A tyrosine near the end of a helix, flanked by a lysine and a leucine, marks the site on this target, a bacterial DUF4435 domain-containing protein. Nearby loops and the C-terminal helix complete the surface. The binder is a nanobody, numbered sequentially along its chain. Structures and outcomes alike come from computation, with nothing measured in an assay.

Target sequence: MNIKIFVEGKHDKEFLEVYLKYLGILNTEIMVCNGNTIDINIHSNIQEAKDKQQKVFVVFDCDKSYEETFKRLIDESRGLLCRDEIFLFPNNSQSGELETLLFTIAKEPQIYECFKRYKDCIALHNPSYAKNIQKKSARFAYFEALGLLGEKKDEERKKAYVNIFDFDSAYLDSLRSFLLQKLSNA

Starting nanobody: DVQLVESGGGLVQPGGSLRLSCAASGRILSKYDMGWFRQAPGKEREFIGAIHWKFGIAYYALSEKGRFTISRDNSKNTLYLQMNSLRPEDTAVYYCAAISGVSYKAEDYDYWGQGTLVTVSS

The predicted pose of the binder on its target:
Amino acid sequence: MNIKIFVEGKHDKEFLEVYLKYLGILNTEIMVCNGNTIDINIHSNIQEAKDKQQKVFVVFDCDKSYEETFKRLIDESRGLLCRDEIFLFPNNSQSGELETLLFTIAKEPQIYECFKRYKDCIALHNPSYAKNIQKKSARFAYFEALGLLGEKKDEERKKAYVNIFDFDSAYLDSLRSFLLQKLSNA
Amino acid sequence: DVQLVESGGGLVQPGGSLRLSCAASGRILSKYDMGWFRQAPGKEREFIGAIHWKFGIAYYALSEKGRFTISRDNSKNTLYLQMNSLRPEDTAVYYCAAISGVSYKAEDYDYWGQGTLVTVSS
């Protein structure tokens, strides 16, 4: 029986592929939704997977509120999903996203601190310029400083994850427990 | 070579408790999960649960109803199964097993003990 995991974007897929392998979890398929909603296409894919008796999980960003995002996803799924099939980054309780998790466990935190100072400097100069700085830019800055940014770097970057992020961090306890306890039963 | 030896089986009355142990000897099973299976007479080997080698997180079969608890003492190289509220249906040979990876499937497990018999009867 196969496990299908639905994620928002390809960076989420990249992280989970590496982390699942680190945990020793095999036989999973990760599908990219290219968005944070369960639209008609994603709903159809979830329904199809369940009709084939596959285990389905959704790993999305919590964003501003765990309870609001969880309720929205349950509603959008129209009864296909329940609470134990959903995990919300960073830790299934706090607001944020994958980036929140990654920078909490970063082994080179000074790179992130430099990026925060850049953002603050831009905001002091002109707040409208700071609005153009995307939330994902901090992750790009982290990889760029380490020589790992770009499409040609995908395989090198994936191999580097364990060296640039602390995969043993206690901050991963909720994700670790979710993955081991939910996916091992498929 | 690896040897897994179960102990602690025996006769117990319904509603009773029993704690099984599995001593691992031979080479060190670093990066191996350890788990428990059982086989009732005339039935196939059934996964009970296992514990992650690094993080000590136990994961159980979906059919498990919370009566059994898996733990591991790495300093003693020993795996435990605490069984509570035992029923006649729990009568089986209980096997310890080790795997490099995460799986509930018996065919994926690399090393096996010889088993210990648990009989639940009045």

At the start, the binder's CDR2 loop lays Phe55 against target Tyr22, Leu23, Asp168 and Arg176, and Ile57 along target Arg176, Leu180 and Gln181. Binder His52 hydrogen-bonds to the backbone of target Leu23, while binder Lys54 hydrogen-bonds to target Tyr22 and forms a salt bridge with Asp168. In CDR3, Val102 pairs its backbone with target Gly24, and Tyr104 reaches the target's terminal Ala186.

The first mutant has methionine in place of Phe55, arginine in place of Tyr59 and aspartate in place of Gly101, and it ranks far worse than the start. No reliable pose emerges. Removing the rings that meet target Tyr22 and Ser184 may be costly, but the changes cannot be separated.

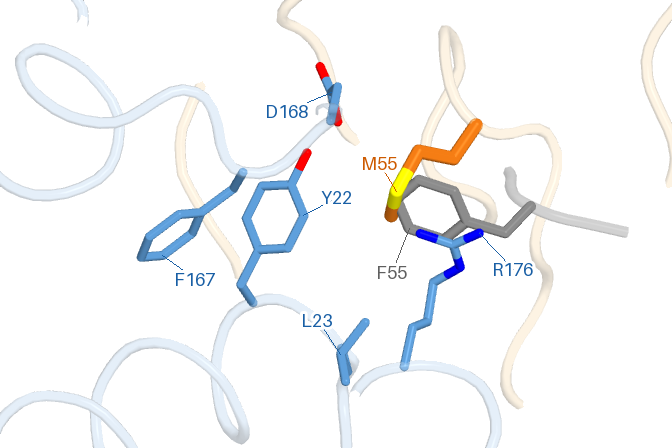
Methionine (new side chain, orange) in place of Phe55 (old, gray), with target Tyr22, Leu23 and Arg176 (blue). Here and below, any dashes link polar atoms that lie close in one sampled model; a bond that most other predictions lack is treated as absent in the text.

With histidine in place of Phe55, threonine in place of Val102, asparagine in place of Tyr104 and glutamate in place of Lys105, predicted affinity is far lower. The binder's placement is uncertain, perhaps because three packing side chains become more polar together.

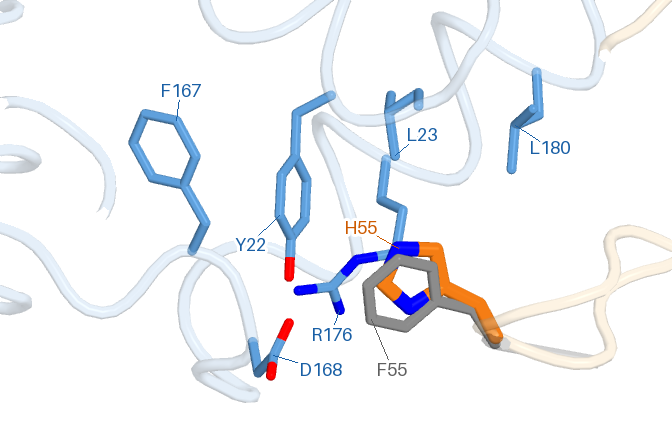
Histidine in place of Phe55, overlaid on the earlier pose near target Tyr22 and Leu23.

Glutamines in place of Phe55 and Ile57, asparagine in place of Ala58 and methionine in place of Gly101 are predicted to weaken binding sharply. There is no trustworthy structure to inspect, but polar amides plausibly make poor partners for target Leu23 and Leu180.

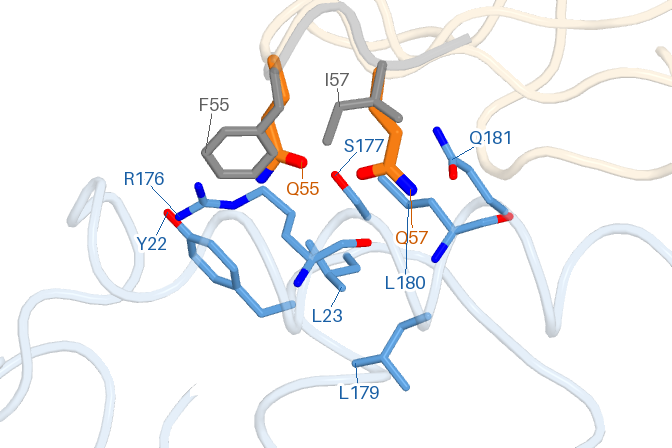
Glutamines in place of Phe55 and Ile57, overlaid on the earlier pose near target Leu23 and Leu180.

Leucine in place of Ile57, valine in place of Ala58, alanine in place of Tyr59 and proline in place of Gly101 score far below the start. Although binder Phe55 remains, the complex is poorly defined. Alanine may fall short of target Ser184, and proline may distort CDR3.

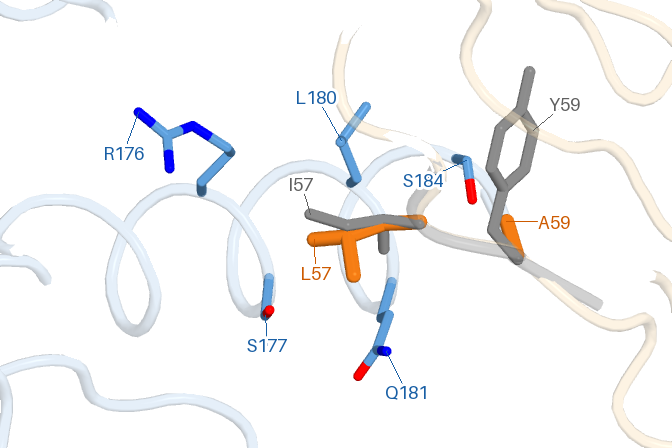
Leucine in place of Ile57 and alanine in place of Tyr59, overlaid on the earlier pose near target Leu180 and Ser184.

Isoleucine in place of Phe55, tryptophans in place of Tyr59 and Tyr104, and arginine in place of Lys105 are predicted to destabilize the complex severely. The new packing residues are hydrophobic, yet no dependable pose results, suggesting that shape matters too.

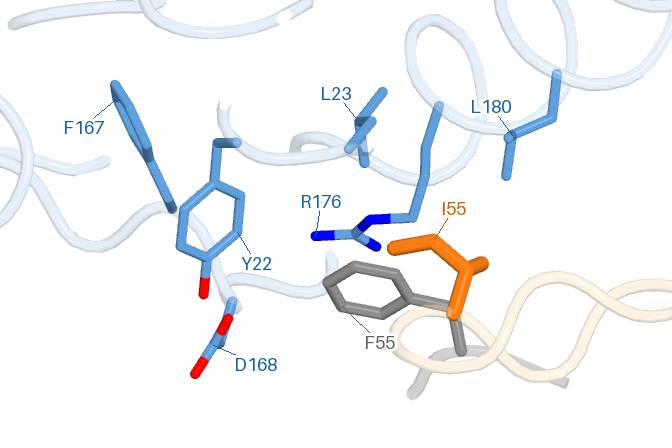
Isoleucine in place of Phe55, overlaid on the earlier pose near target Tyr22 and Leu23.

Next come arginine in place of Phe55, tryptophan in place of Tyr59, leucine in place of Val102 and phenylalanine in place of Tyr104, which rank far worse. Arginine could in principle pair with target Asp168, but it would also bring positive charge near target Arg176. With the docking unresolved, this is conjecture.

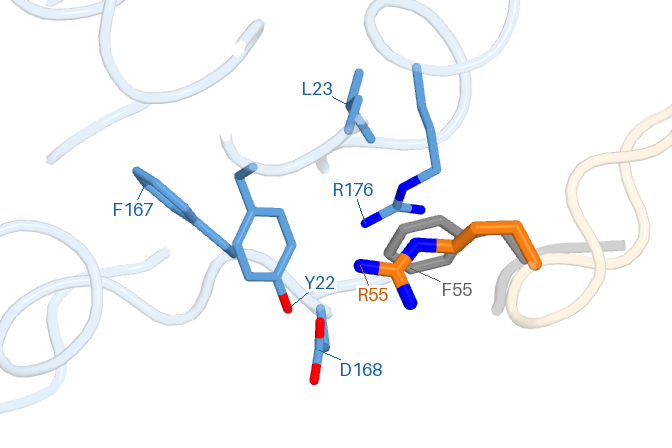
Arginine in place of Phe55, overlaid on the earlier pose near target Asp168 and Arg176.

Threonine in place of Tyr104, alone, leaves predicted affinity about the same. The hydrogen bond and packing with target Ala186 disappear, and threonine only grazes target Ser184. Binder Tyr60 and Leu62 also lose their backbone hydrogen bonds to target Asn185, so these bonds to the tail appear dispensable. The start remains the best design so far.

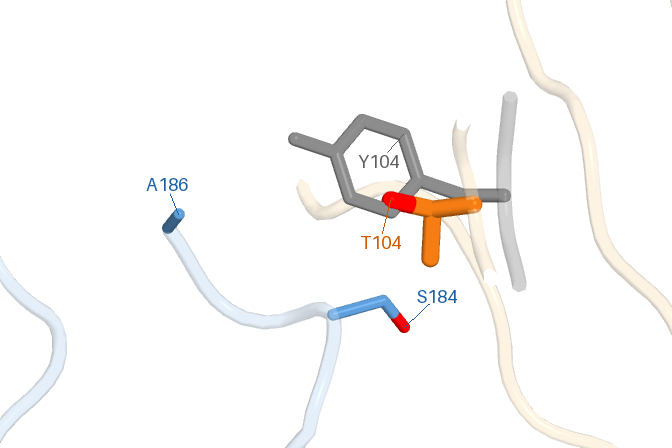
Threonine in place of Tyr104, with target Ser184 and Ala186.

A mutant with isoleucine in place of Phe55, phenylalanine in place of Ile57, leucine in place of Ala58 and tryptophan in place of Tyr59 scores far below the start. It cannot be placed with confidence. Swapping the ring and the branched chain while enlarging their neighbours may spoil the fit against the target helix.

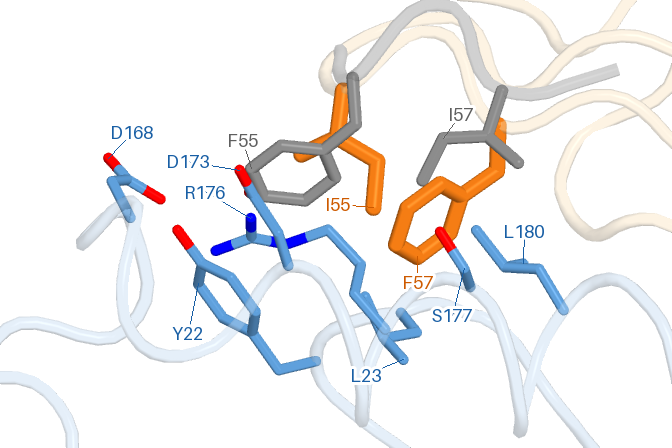
Isoleucine in place of Phe55 and phenylalanine in place of Ile57, overlaid on the earlier pose near target Tyr22 and Arg176.

Arginine in place of Gly101 is predicted to strengthen binding greatly. Glycine merely brushes target Gly24, whereas arginine rests against target Leu26. No salt bridge appears, so the gain plausibly comes from the long hydrocarbon stem covering the leucine. Binder Leu62 also trades its hydrogen bond to target Asn185 for contact with Ala186. This becomes the best design so far.

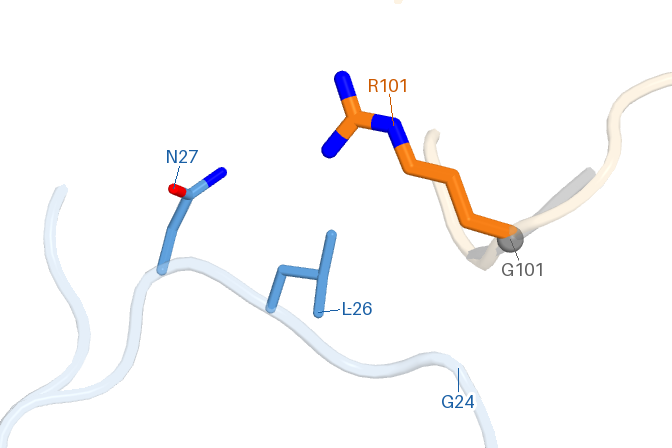
Arginine in place of Gly101, with target Gly24, Leu26 and Asn27.

On that background, proline in place of Leu29, glycine in place of Arg101, threonine in place of Tyr104 and asparagine in place of Asp108 rank far worse. No clear pose survives. Giving up the contact with target Leu26 is a likely contributor, though the other changes may share the blame.

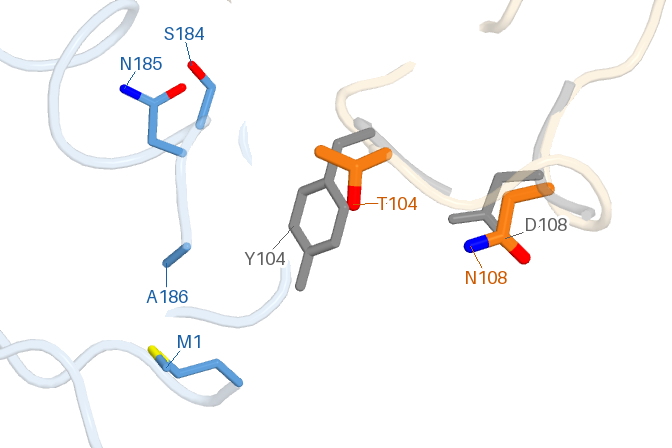
Threonine in place of Tyr104 and asparagine in place of Asp108, with target Met1, Ser184 and Ala186.

Predicted affinity is also much lower with asparagine in place of Ala58, alanine in place of Val102 and valine in place of Tyr104. Binder Ala102 keeps the backbone hydrogen bond but loses the packing against target Gly24 and Ile25, a plausible cost. Binder position 104 shifts from target Ala186 to Ser184, and position 58 still only skims target Gln181.

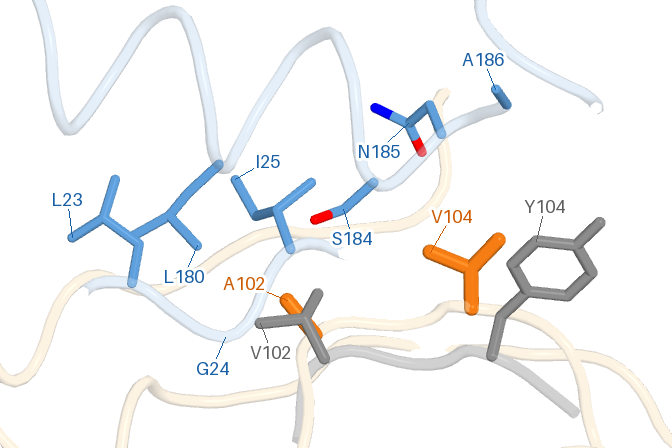
Alanine in place of Val102 and valine in place of Tyr104, with target Gly24, Ile25 and Ser184.

Serine in place of Ile99, alanine in place of Ser103, threonine in place of Tyr104 and arginine in place of Lys105 score above the best design so far, and all are carried forward. Of these CDR3 residues, only Thr104 steadily touches the target, at Ser184 instead of Ala186. That change alone was neutral in the starting design, and the contacts do not explain the gain.

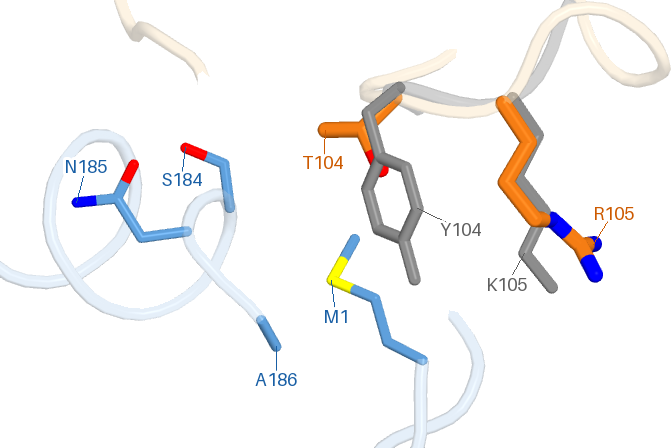
Threonine in place of Tyr104 and arginine in place of Lys105, with target Met1, Ser184 and Ala186.

Phenylalanine in place of Tyr109 ranks about level and is not kept. Neither ring makes lasting contact with the target, which fits the hydroxyl mattering little.

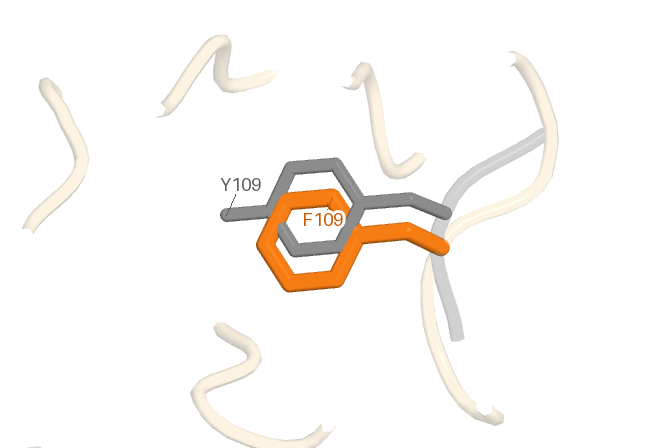
Phenylalanine in place of Tyr109, with no target residue close enough to draw.

Glutamine in place of His52, aspartate in place of Phe55, proline in place of Ile57 and histidine in place of Tyr59 are predicted to destabilize the complex greatly. No credible pose remains. These changes presumably strip much of CDR2's packing while putting a negative charge beside target Asp168.

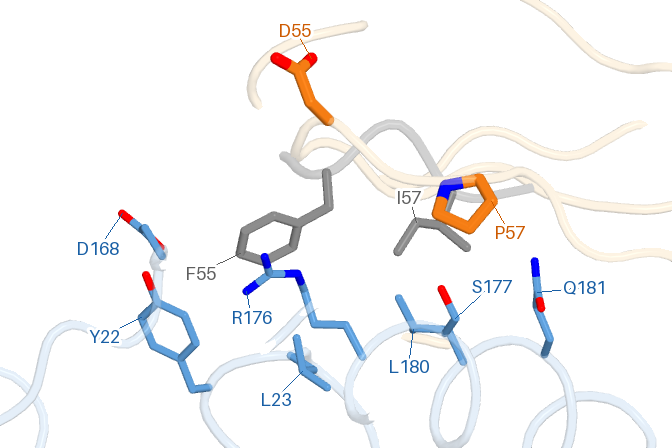
Aspartate in place of Phe55 and proline in place of Ile57, overlaid on the earlier pose near target Asp168 and Leu180.

With glycine in place of Leu29, serine in place of Asp33 and phenylalanine in place of Tyr109, predicted affinity is higher, and all three are kept. None of these positions steadily contacts the target, before or after. However, binder Lys31 now hydrogen-bonds to the backbone of target Lys21 and lies against Tyr22 and Gly24. The two smaller CDR1 residues may let their loop settle closer.

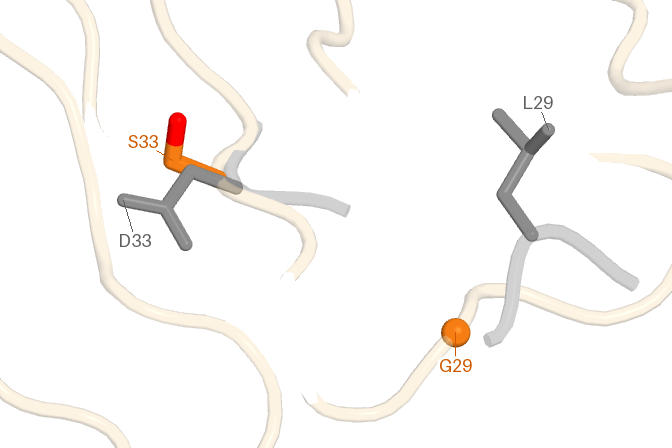
Glycine in place of Leu29 and serine in place of Asp33, with the old binder overlaid on the new pose and no target residue in range.

Serine in place of Val102 ranks worse than the best design so far. It keeps the backbone bond to target Gly24 and adds a hydrogen bond to the backbone of target Leu23, but loses packing against Gly24 and Leu180. Binder Tyr59 gains contact with target Leu183, while binder Lys31 lets go of target Lys21 and Gly24. An extra hydrogen bond apparently cannot replace valine's nonpolar fit.

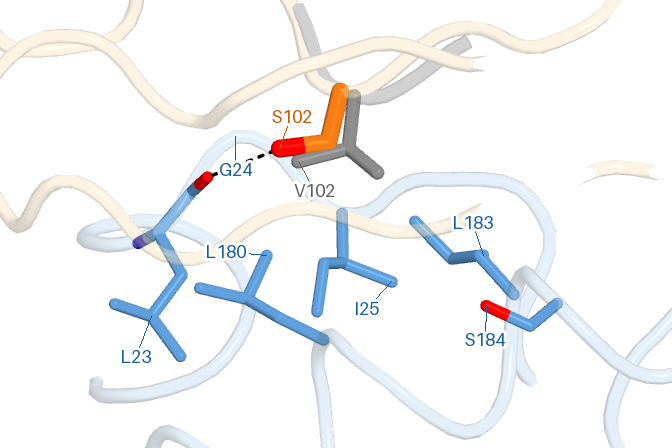
Serine in place of Val102, with target Leu23, Gly24, Ile25 and Leu180.

The best design overall keeps Val102 and differs from the start by Gly29, Ser33, Ser99, Arg101, Ala103, Thr104, Arg105 and Phe109. It ranks far better than the start, with a confidently predicted interface.

Final nanobody: DVQLVESGGGLVQPGGSLRLSCAASGRIGSKYSMGWFRQAPGKEREFIGAIHWKFGIAYYALSEKGRFTISRDNSKNTLYLQMNSLRPEDTAVYYCAASSRVATRAEDFDYWGQGTLVTVSS

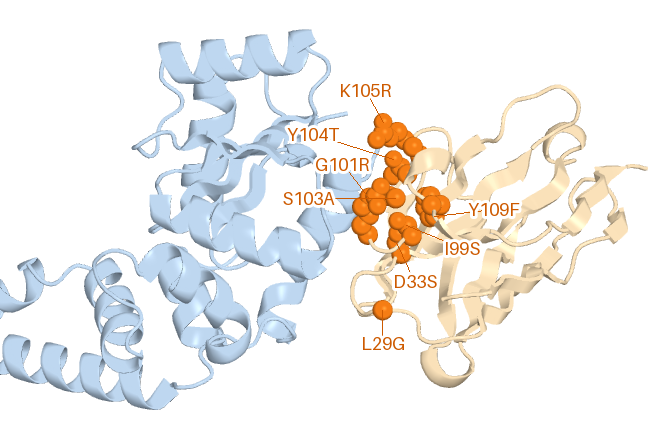
The final complex, with the target pale blue, the binder pale orange and the changed side chains as orange spheres.

The predictions favor a binder that keeps its CDR2 core: aromatic Phe55 against target Tyr22 and Leu23, branched Ile57 on target Leu180, Tyr59 on target Ser184, and His52 and Lys54 for polar bonds. Every mutant disturbing this core ranks far worse, though none isolates a single position. Along the target loop from Gly24 to Leu26, the predictions favor nonpolar valine at binder position 102, a long side chain such as arginine at 101, and a CDR1 that lets Lys31 reach in. Binder position 104 needs no ring, since threonine serves. The things to avoid are a small or polar residue at 102, a return to glycine at 101, and several simultaneous changes in CDR2.